Interviewer: What surface does this 92-residue minibinder cover on its target, a 4-phosphopantetheinyl transferase family protein from Pedobacter?

The target: MLGNDIVDLQLAAKQSNWRRKGYLQKIFTEQEQDLIADAENQDQMVWLLWSMKEAAYKIVNIEIGERFYRPKSFECIPNFSEHLIKGKATYEDLELDTVSELNENFANTTATSEQNRKLEHYLLNNPNTYIEDFNKNSFQFRLVKNEANLPTIQDILTEEYGPASVSHHGRYVSIVHPSQFEPV

The starting binder: QYDIYPDWDDDDDDLLDDLIALVDTIINSSAYRDLFDDPDNIIIFHFTDDITIEFIGGEIYVINKARGRVAILNERYTDPDDNDAAIEELFQ

Modelled complex:
């Protein structure tokens, strides 16, 4: 299973006031609050951790089969390296792997429950046309919405359907799907 | 219809500040965005027995039943100060 979340940092700064009294204590664990307090760029750390919780929620929602709202129940631990931010998101007994890209423009996180599964990543710029834009530029895959209005991916040659996760915020659309639809 | 009961620590002194913070996080949650985008969905977040945040027909209603007041946050979610002011009026 997979989930993703992208945060446009310029738009998030206008839409949210995470500096409100008590806000961090309601959303983030004590360890996450320490990470935010110690960060050189606190805004980036807040939205990185938020994107990790949101990406993980998409997987846990499917696993449980229920919609719920408990951001603090997701404990997220990013590990910074010179390339990508590889982390963990934990909900109860579930531990998920995350991979994030973070810069001045966005925080973009993918969560997975399956180790070593190769993923295809796409970053687009228009939330109103992203399906058409994807389909014009892909020779192997077609992005569609299923009967439940959820994103799915189709292999053009085999006509098989696979899972996809789509997140959009502000200027960005992030799309992720497995390179192969069934585990080998 | 989806009925969601947030696990929100409400042991501080200011219910208004807690409601404002909760509204901020829910509206900005991408995890619920697919549900919000479908106008046939009804999503109700039960903050207290008297206060709900309701997504109906693509609009957002914050309702204080104890005071008989409603704030509408639809389509102008570009400035949190405007939403905060609308929510503050629920307690007037």
């Amino acid at each position: 299973m997979l989930g993703n979340d992208i945060v446009d940092l310029q738009l998030a700064a206008k839409q949210s006031n995470w500096r409100r009294k008590g806000y961090l204590q309601k959303i983030f664990t004590e360890q996450e609050q320490d990470l935010i307090a110690d960060a050189e760029n606190q805004d980036q750390m807040v939205w990185l951790l938020w994107s990790m919780k949101e990406a993980a929620y998409k997987i846990v929602n499917i696993e449980i089969g229920e919609r719920f709202y408990r951001p603090k129940s997701f404990e997220c631990i990013p590990n910074f390296s010179e390339h990508l931010i590889k982390g963990k998101a934990t909900y109860e007994d579930l531990e998920l792997d995350t991979v994030s890209e973070l810069n001045e423009n966005f925080a973009n996180t993918t969560a997975t429950s399956e180790q070593n599964r190769k993923l295809e990543h796409y970053l687009l710029n228009n939330p109103n046309t992203y399906i058409e834009d994807f389909n014009k530029n892909s020779f192997q895959f077609r992005l569609v919405k299923n009967e439940a209005n959820l994103p799915t991916i189709q292999d053009i040659l085999t006509e098989e359907y696979g899972p996809a996760s789509v997140s959009h915020h502000g200027r960005y659309v992030s799309i992720v799907h497995p390179s192969q639809f069934e585990p080998v | 219809q989806y009925d969601i009961y947030p696990d929100w620590d409400d042991d501080d002194d200011d219910l208004l500040d807690d409601l404002i913070a909760l509204v901020d996080t829910i509206i900005n949650s991408s995890a619920y965005r697919d549900l919000f985008d479908d106008p046939d969905n009804i999503i109700i977040f039960h903050f207290t027995d008297d206060i709900t945040i309701e997504f109906i027909g693509g609009e957002i209603y914050v309702i204080n039943k104890a005071r008989g007041r409603v704030a509408i946050l639809n389509e102008r979610y570009t400035d949190p100060d405007d939403n905060d002011a609308a929510i503050e009026e629920l307690f007037q």

Designer: It spans helices, loops and strands, where aromatic side chains lie among charged ones. Nothing here is measured: every structure and outcome is a computed prediction.

Interviewer: How does S30E/D34F alter the way the binder recognises the target?

Designer: Predicted recognition worsens, so the starting design remains our reference, the best so far. In the binder's second helix, Ser30 hydrogen-bonds to target Asp5 and Glu54. Glutamate loses those side-chain bonds and reaches toward target Ser167 and His168, while Phe34 finds no lasting partner. An acid may suit that acidic spot poorly, though neither substitution is isolated.

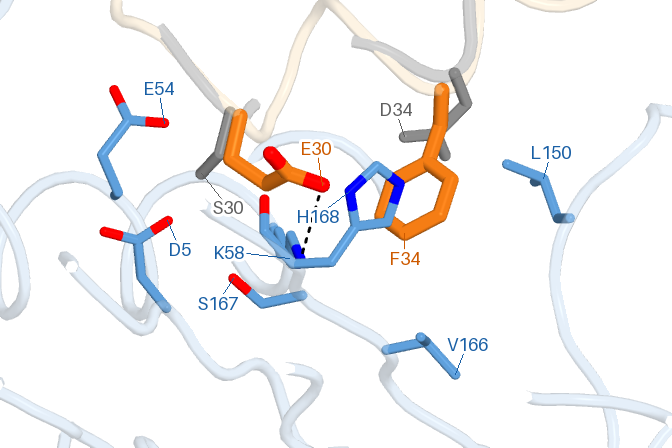
S30E/D34F near target Asp5, Glu54 and His168, with old side chains gray, new ones orange and target residues blue. Only one of the repeated predictions is pictured each time, with dashes for its possible hydrogen bonds; a bond that most other predictions lack is treated as absent in the text.

Interviewer: What does L22I do to binding?

Designer: Nothing notable in the prediction, and the reference stays. Both side chains rest against target Tyr69 from the first helix, so these similar hydrophobes seem interchangeable.

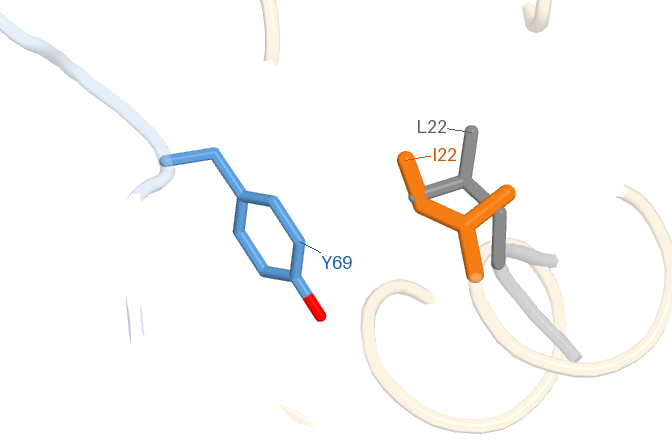
L22I beside target Tyr69.

Interviewer: True or false: with D10S/T25S, the binder no longer binds as well as the reference.

Designer: False; it is predicted to bind better and becomes the reference. Loop position 10 has no stable contact either way. In the first helix, Ser25 keeps threonine's contacts with target Tyr23, Ile27 and Tyr69, adding a backbone hydrogen bond to Tyr69. Dropping a methyl may allow a closer fit, but the pair shares the credit.

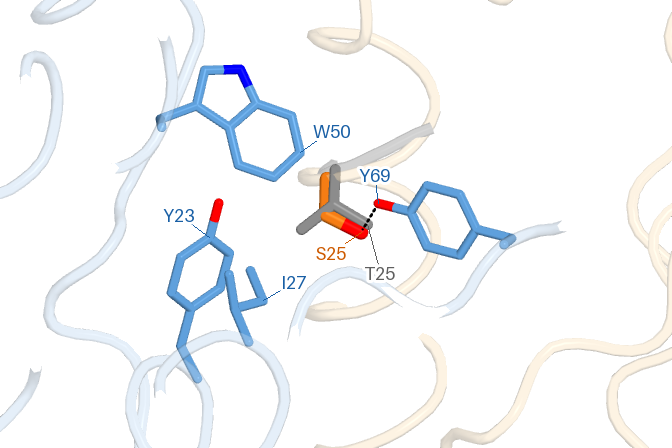
T25S among target Tyr23, Ile27, Trp50 and Tyr69.

Interviewer: Can the Y77A variant out-bind the reference?

Designer: No, it ties in the prediction and is set aside. This loop tyrosine only grazes target Gln15, as does alanine, so the ring appears dispensable.

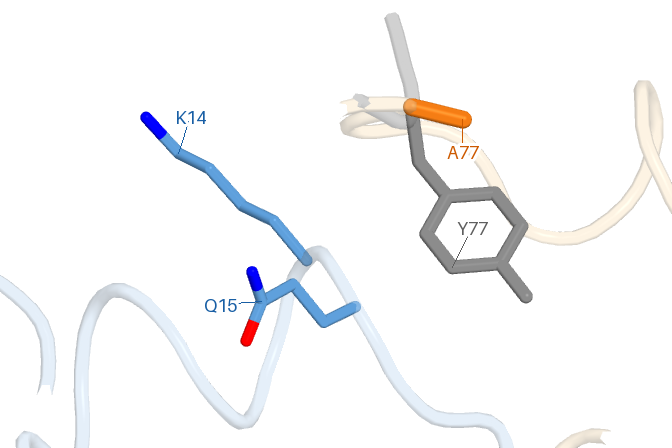
Y77A near target Lys14 and Gln15.

Interviewer: How does N28Q affect recognition?

Designer: Modelled recognition improves, and this becomes the reference. Asn28, in the first helix, hydrogen-bonds to the backbone of target Gln15. Glutamine still bonds to that residue, but also lies against target Ser16, Trp47 and Trp50, with a backbone hydrogen bond to Trp50. Its extra methylene probably lets it reach the tryptophans while keeping a polar tip.

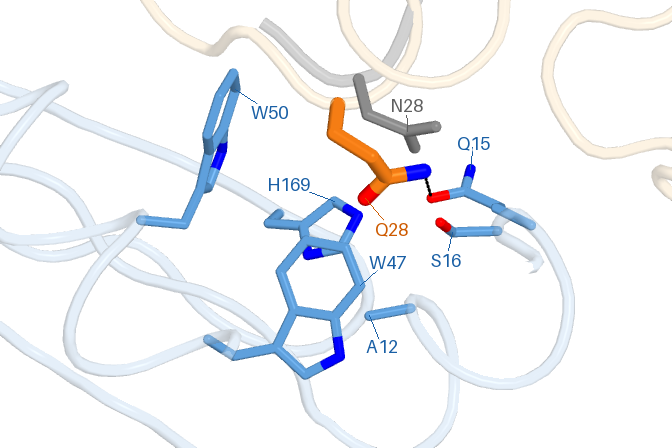
N28Q with target Gln15, Ser16, Trp47 and Trp50.

Interviewer: What does D3T do to binding?

Designer: Predicted binding holds steady, so the reference stands. Neither residue at this first-strand position engages the target.

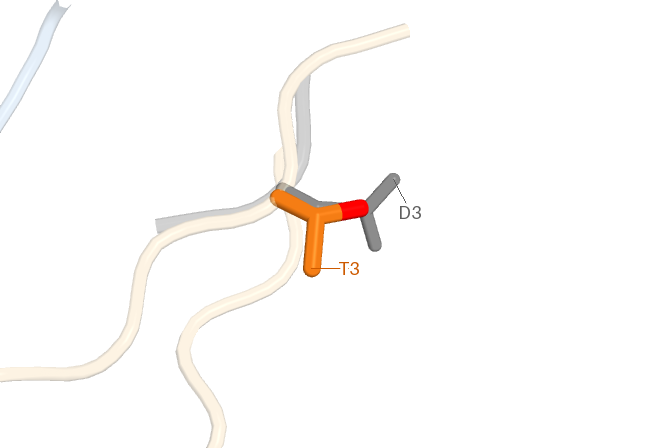
D3T, with no target residue close enough to draw.

Interviewer: True or false: Y2H/D24P/Y32K/D84E binds less well than the reference.

Designer: True in the prediction, and it is dropped. His2 only brushes target Arg67, where tyrosine packed. Pro24 gives up aspartate's hydrogen bonds to target Ser16 and Asn17 and its salt bridge to Arg20; proline also tends to disturb helices. Lys32 loses tyrosine's hold on target Tyr57 and the Arg67–Tyr69 loop. Glu84 preserves its bridge to target Arg20. Any of the losses could matter.

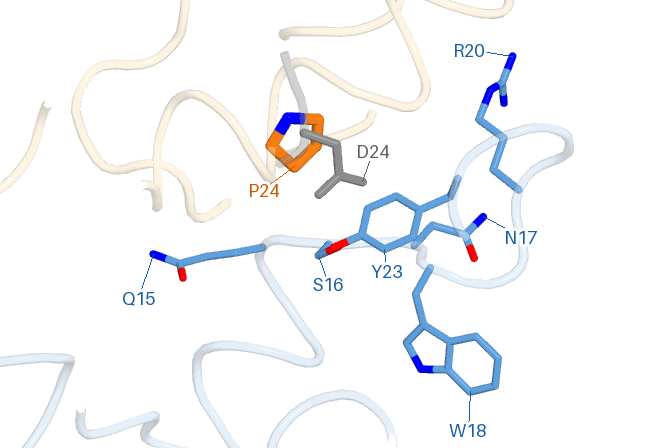
D24P near target Ser16, Asn17, Arg20 and Tyr23.

Interviewer: Can S10E/A21M/S25L/S30K out-bind the reference?

Designer: No, it is predicted to fall far short, and the reference stays. Glu10 makes no lasting contact, while Met21 extends alanine's contact with target Tyr23 to Gly22 and Lys26. Leu25 cannot make serine's hydroxyl bond to target Tyr69. Lys30 forms a salt bridge with target Asp5 but loses the side-chain bond to Glu54. Crowding where the serines sat is plausible, though blame cannot be assigned.

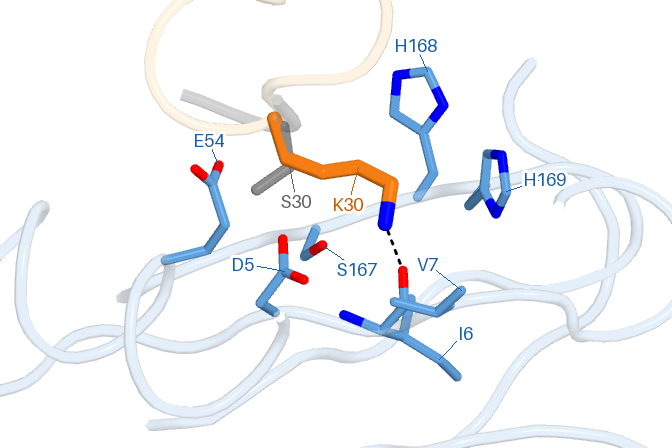
S30K near target Asp5, Ile6 and Glu54.

Interviewer: How does R33Q/D79E/P80I/D84N alter recognition?

Designer: Computed recognition worsens, so none is kept. Gln33 retains arginine's bond to the backbone of target His168, and Glu79 stays peripheral. Ile80 covers proline's patch, target Gln15 to Asn17, plus Lys14. Neutral Asn84 loses the salt bridge to target Arg20, and binder Asp24 loses its hydrogen bonds to target Ser16 and Asn17. Those polar losses may explain it.

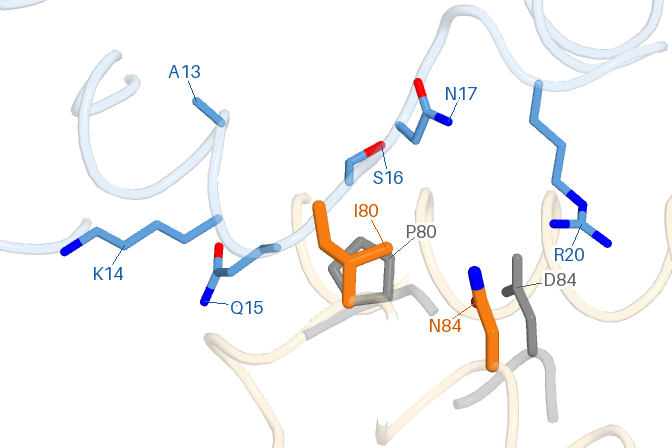
P80I/D84N along target Lys14 to Asn17 and Arg20.

Interviewer: What does D14N/F45Y do to binding?

Designer: Little, by prediction, and the reference is unchanged. Loop residue Asp14 scarcely reaches target Lys21, and asparagine has no regular partner. On the second strand, either ring at 45 meets target Tyr69, so the hydroxyl apparently adds little.

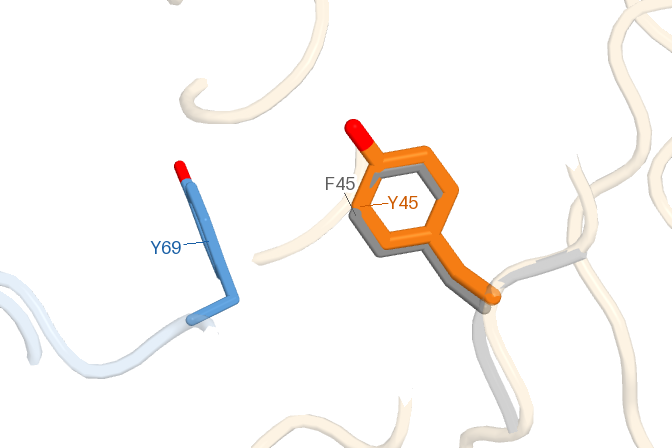
F45Y beside target Tyr69.

Interviewer: True or false: D79N costs the binder affinity.

Designer: False; it is expected to bind just as well, and the reference stays. Both loop residues merely skim target Lys14, so this charge seems unimportant.

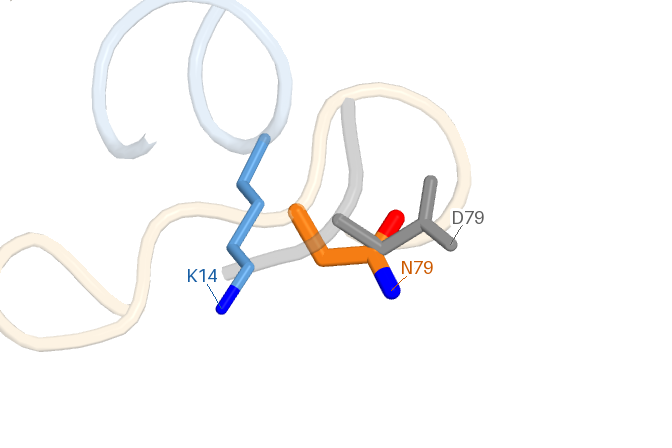
D79N near target Lys14.

Interviewer: Can A21I out-bind the reference?

Designer: Yes, the prediction says it can, and it becomes the reference. From the first helix, alanine touches target Tyr23, whereas isoleucine also covers Gly22 and Lys26. The larger hydrophobe probably fills spare room. Methionine reached the same residues earlier, but its accompanying substitutions may have masked any benefit.

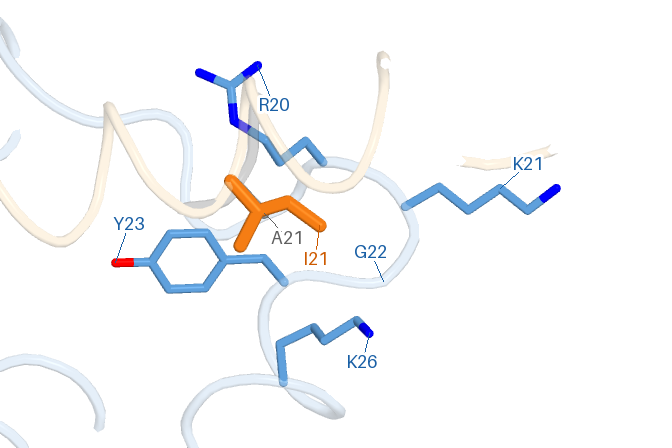
A21I against target Gly22, Tyr23 and Lys26.

Interviewer: How does D24S change recognition?

Designer: Predicted recognition worsens, and aspartate stays. Its hydrogen bonds to target Ser16 and Asn17 and its salt bridge to Arg20 all disappear, leaving serine in glancing contact. This lone substitution suggests that the site needs the carboxylate's reach and charge, which proline also lacks.

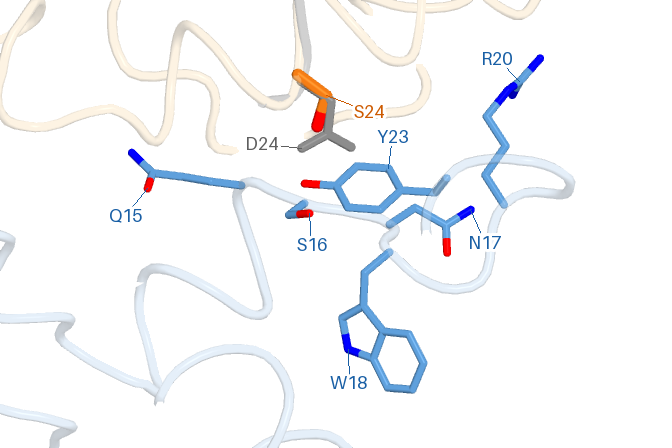
D24S near target Ser16, Asn17, Arg20 and Tyr23.

Interviewer: What does Y5D do to binding?

Designer: Modelled binding holds steady, so it is not adopted. This binder loop position has no consistent target contact either way. Its neighbours Asp7 and Trp8 lose touch with target Tyr69, at no evident cost.

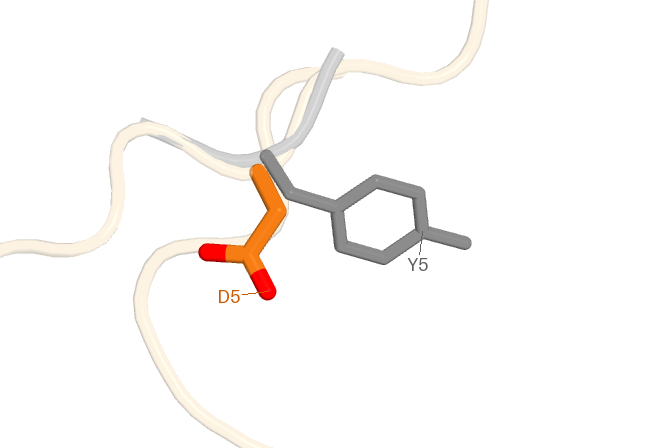
Y5D, with no target residue within drawing range.

Interviewer: True or false: W8F/D9V/L22F/P80V binds less well than the reference.

Designer: False; predicted binding is stronger, and all four are carried forward. Loop residue Phe8 keeps tryptophan's packing against target Lys26, Ile27 and Tyr69, and adds a backbone hydrogen bond to Lys26. Val9 remains marginal, and Phe22 takes over leucine's contact with target Tyr69. In the third helix, Val80 gains a backbone-to-backbone hydrogen bond with target Lys14, perhaps because it has the amide hydrogen that proline lacks. Isoleucine has one too, yet showed no such bond in an unfavourable combination, so no single substitution earns the credit.

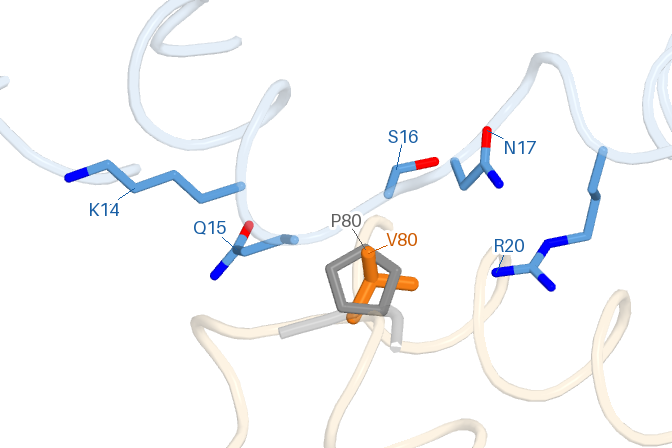
P80V beside target Lys14, Gln15, Ser16 and Asn17.

Interviewer: Can D37N/F45Y out-bind the reference?

Designer: No, they are predicted to tie, and the reference stands. In the second helix, Asn37 trades aspartate's hydrogen bond to target His168 for contact with Pro151, while Tyr45 sits more fully against target Tyr69. The pose shifts, losing bonds to target Asp5 and Glu54 but gaining a salt bridge to Arg67. These changes may offset each other.

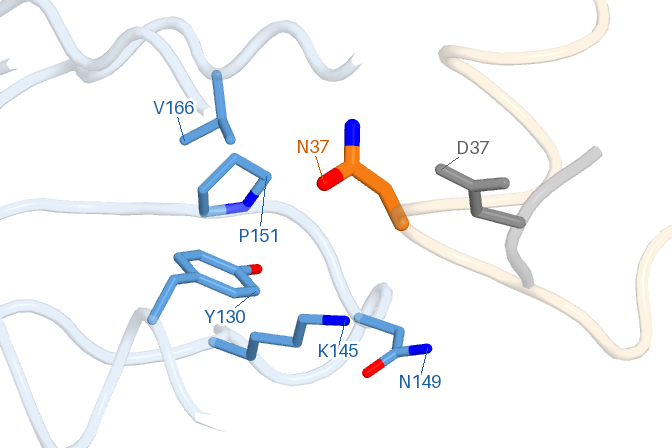
D37N near target Asn149 and Pro151, with the old binder overlaid on the new pose.

Interviewer: Which design is best overall?

Designer: The one combining W8F/D9V/D10S/A21I/L22F/T25S/N28Q/P80V. It is predicted to bind far better than the start, with a confidently modelled interface.

Its sequence: QYDIYPDFVSDDDDLLDDLIIFVDSIIQSSAYRDLFDDPDNIIIFHFTDDITIEFIGGEIYVINKARGRVAILNERYTDVDDNDAAIEELFQ

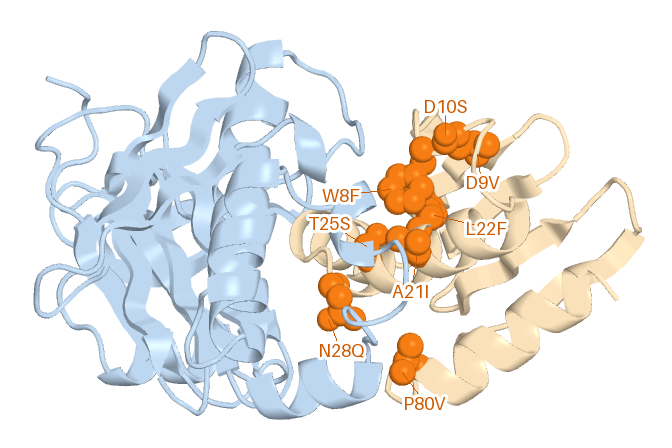
The whole final complex, with the target pale blue, the binder pale orange and side chains that differ from the start as orange spheres.

Interviewer: What does this target want from a binder?

Designer: The predictions favor three features of the first helix, each supported by a single substitution: aspartate at 24 for target Ser16, Asn17 and Arg20; glutamine at 28 against target Trp47 and Trp50; and a hydrophobe such as isoleucine at 21 over target Gly22, Tyr23 and Lys26.

With less certainty, since the evidence comes from combinations, they favor small serines at 25 and 30, facing target Tyr69 and the Asp5/Glu54 pair respectively. They also lean toward tyrosines at 2 and 32 and phenylalanines at 8 and 22 around the target's Arg67–Tyr69 loop, valine at 80 beside target Lys14, and an acid at 84 for target Arg20.

They argue against removing the carboxylate at 24 and, more tentatively, against bulk at 25 or long charged side chains at 30. Substitutions at the binder's peripheral positions 3, 5, 77 and 79 offer little predicted gain.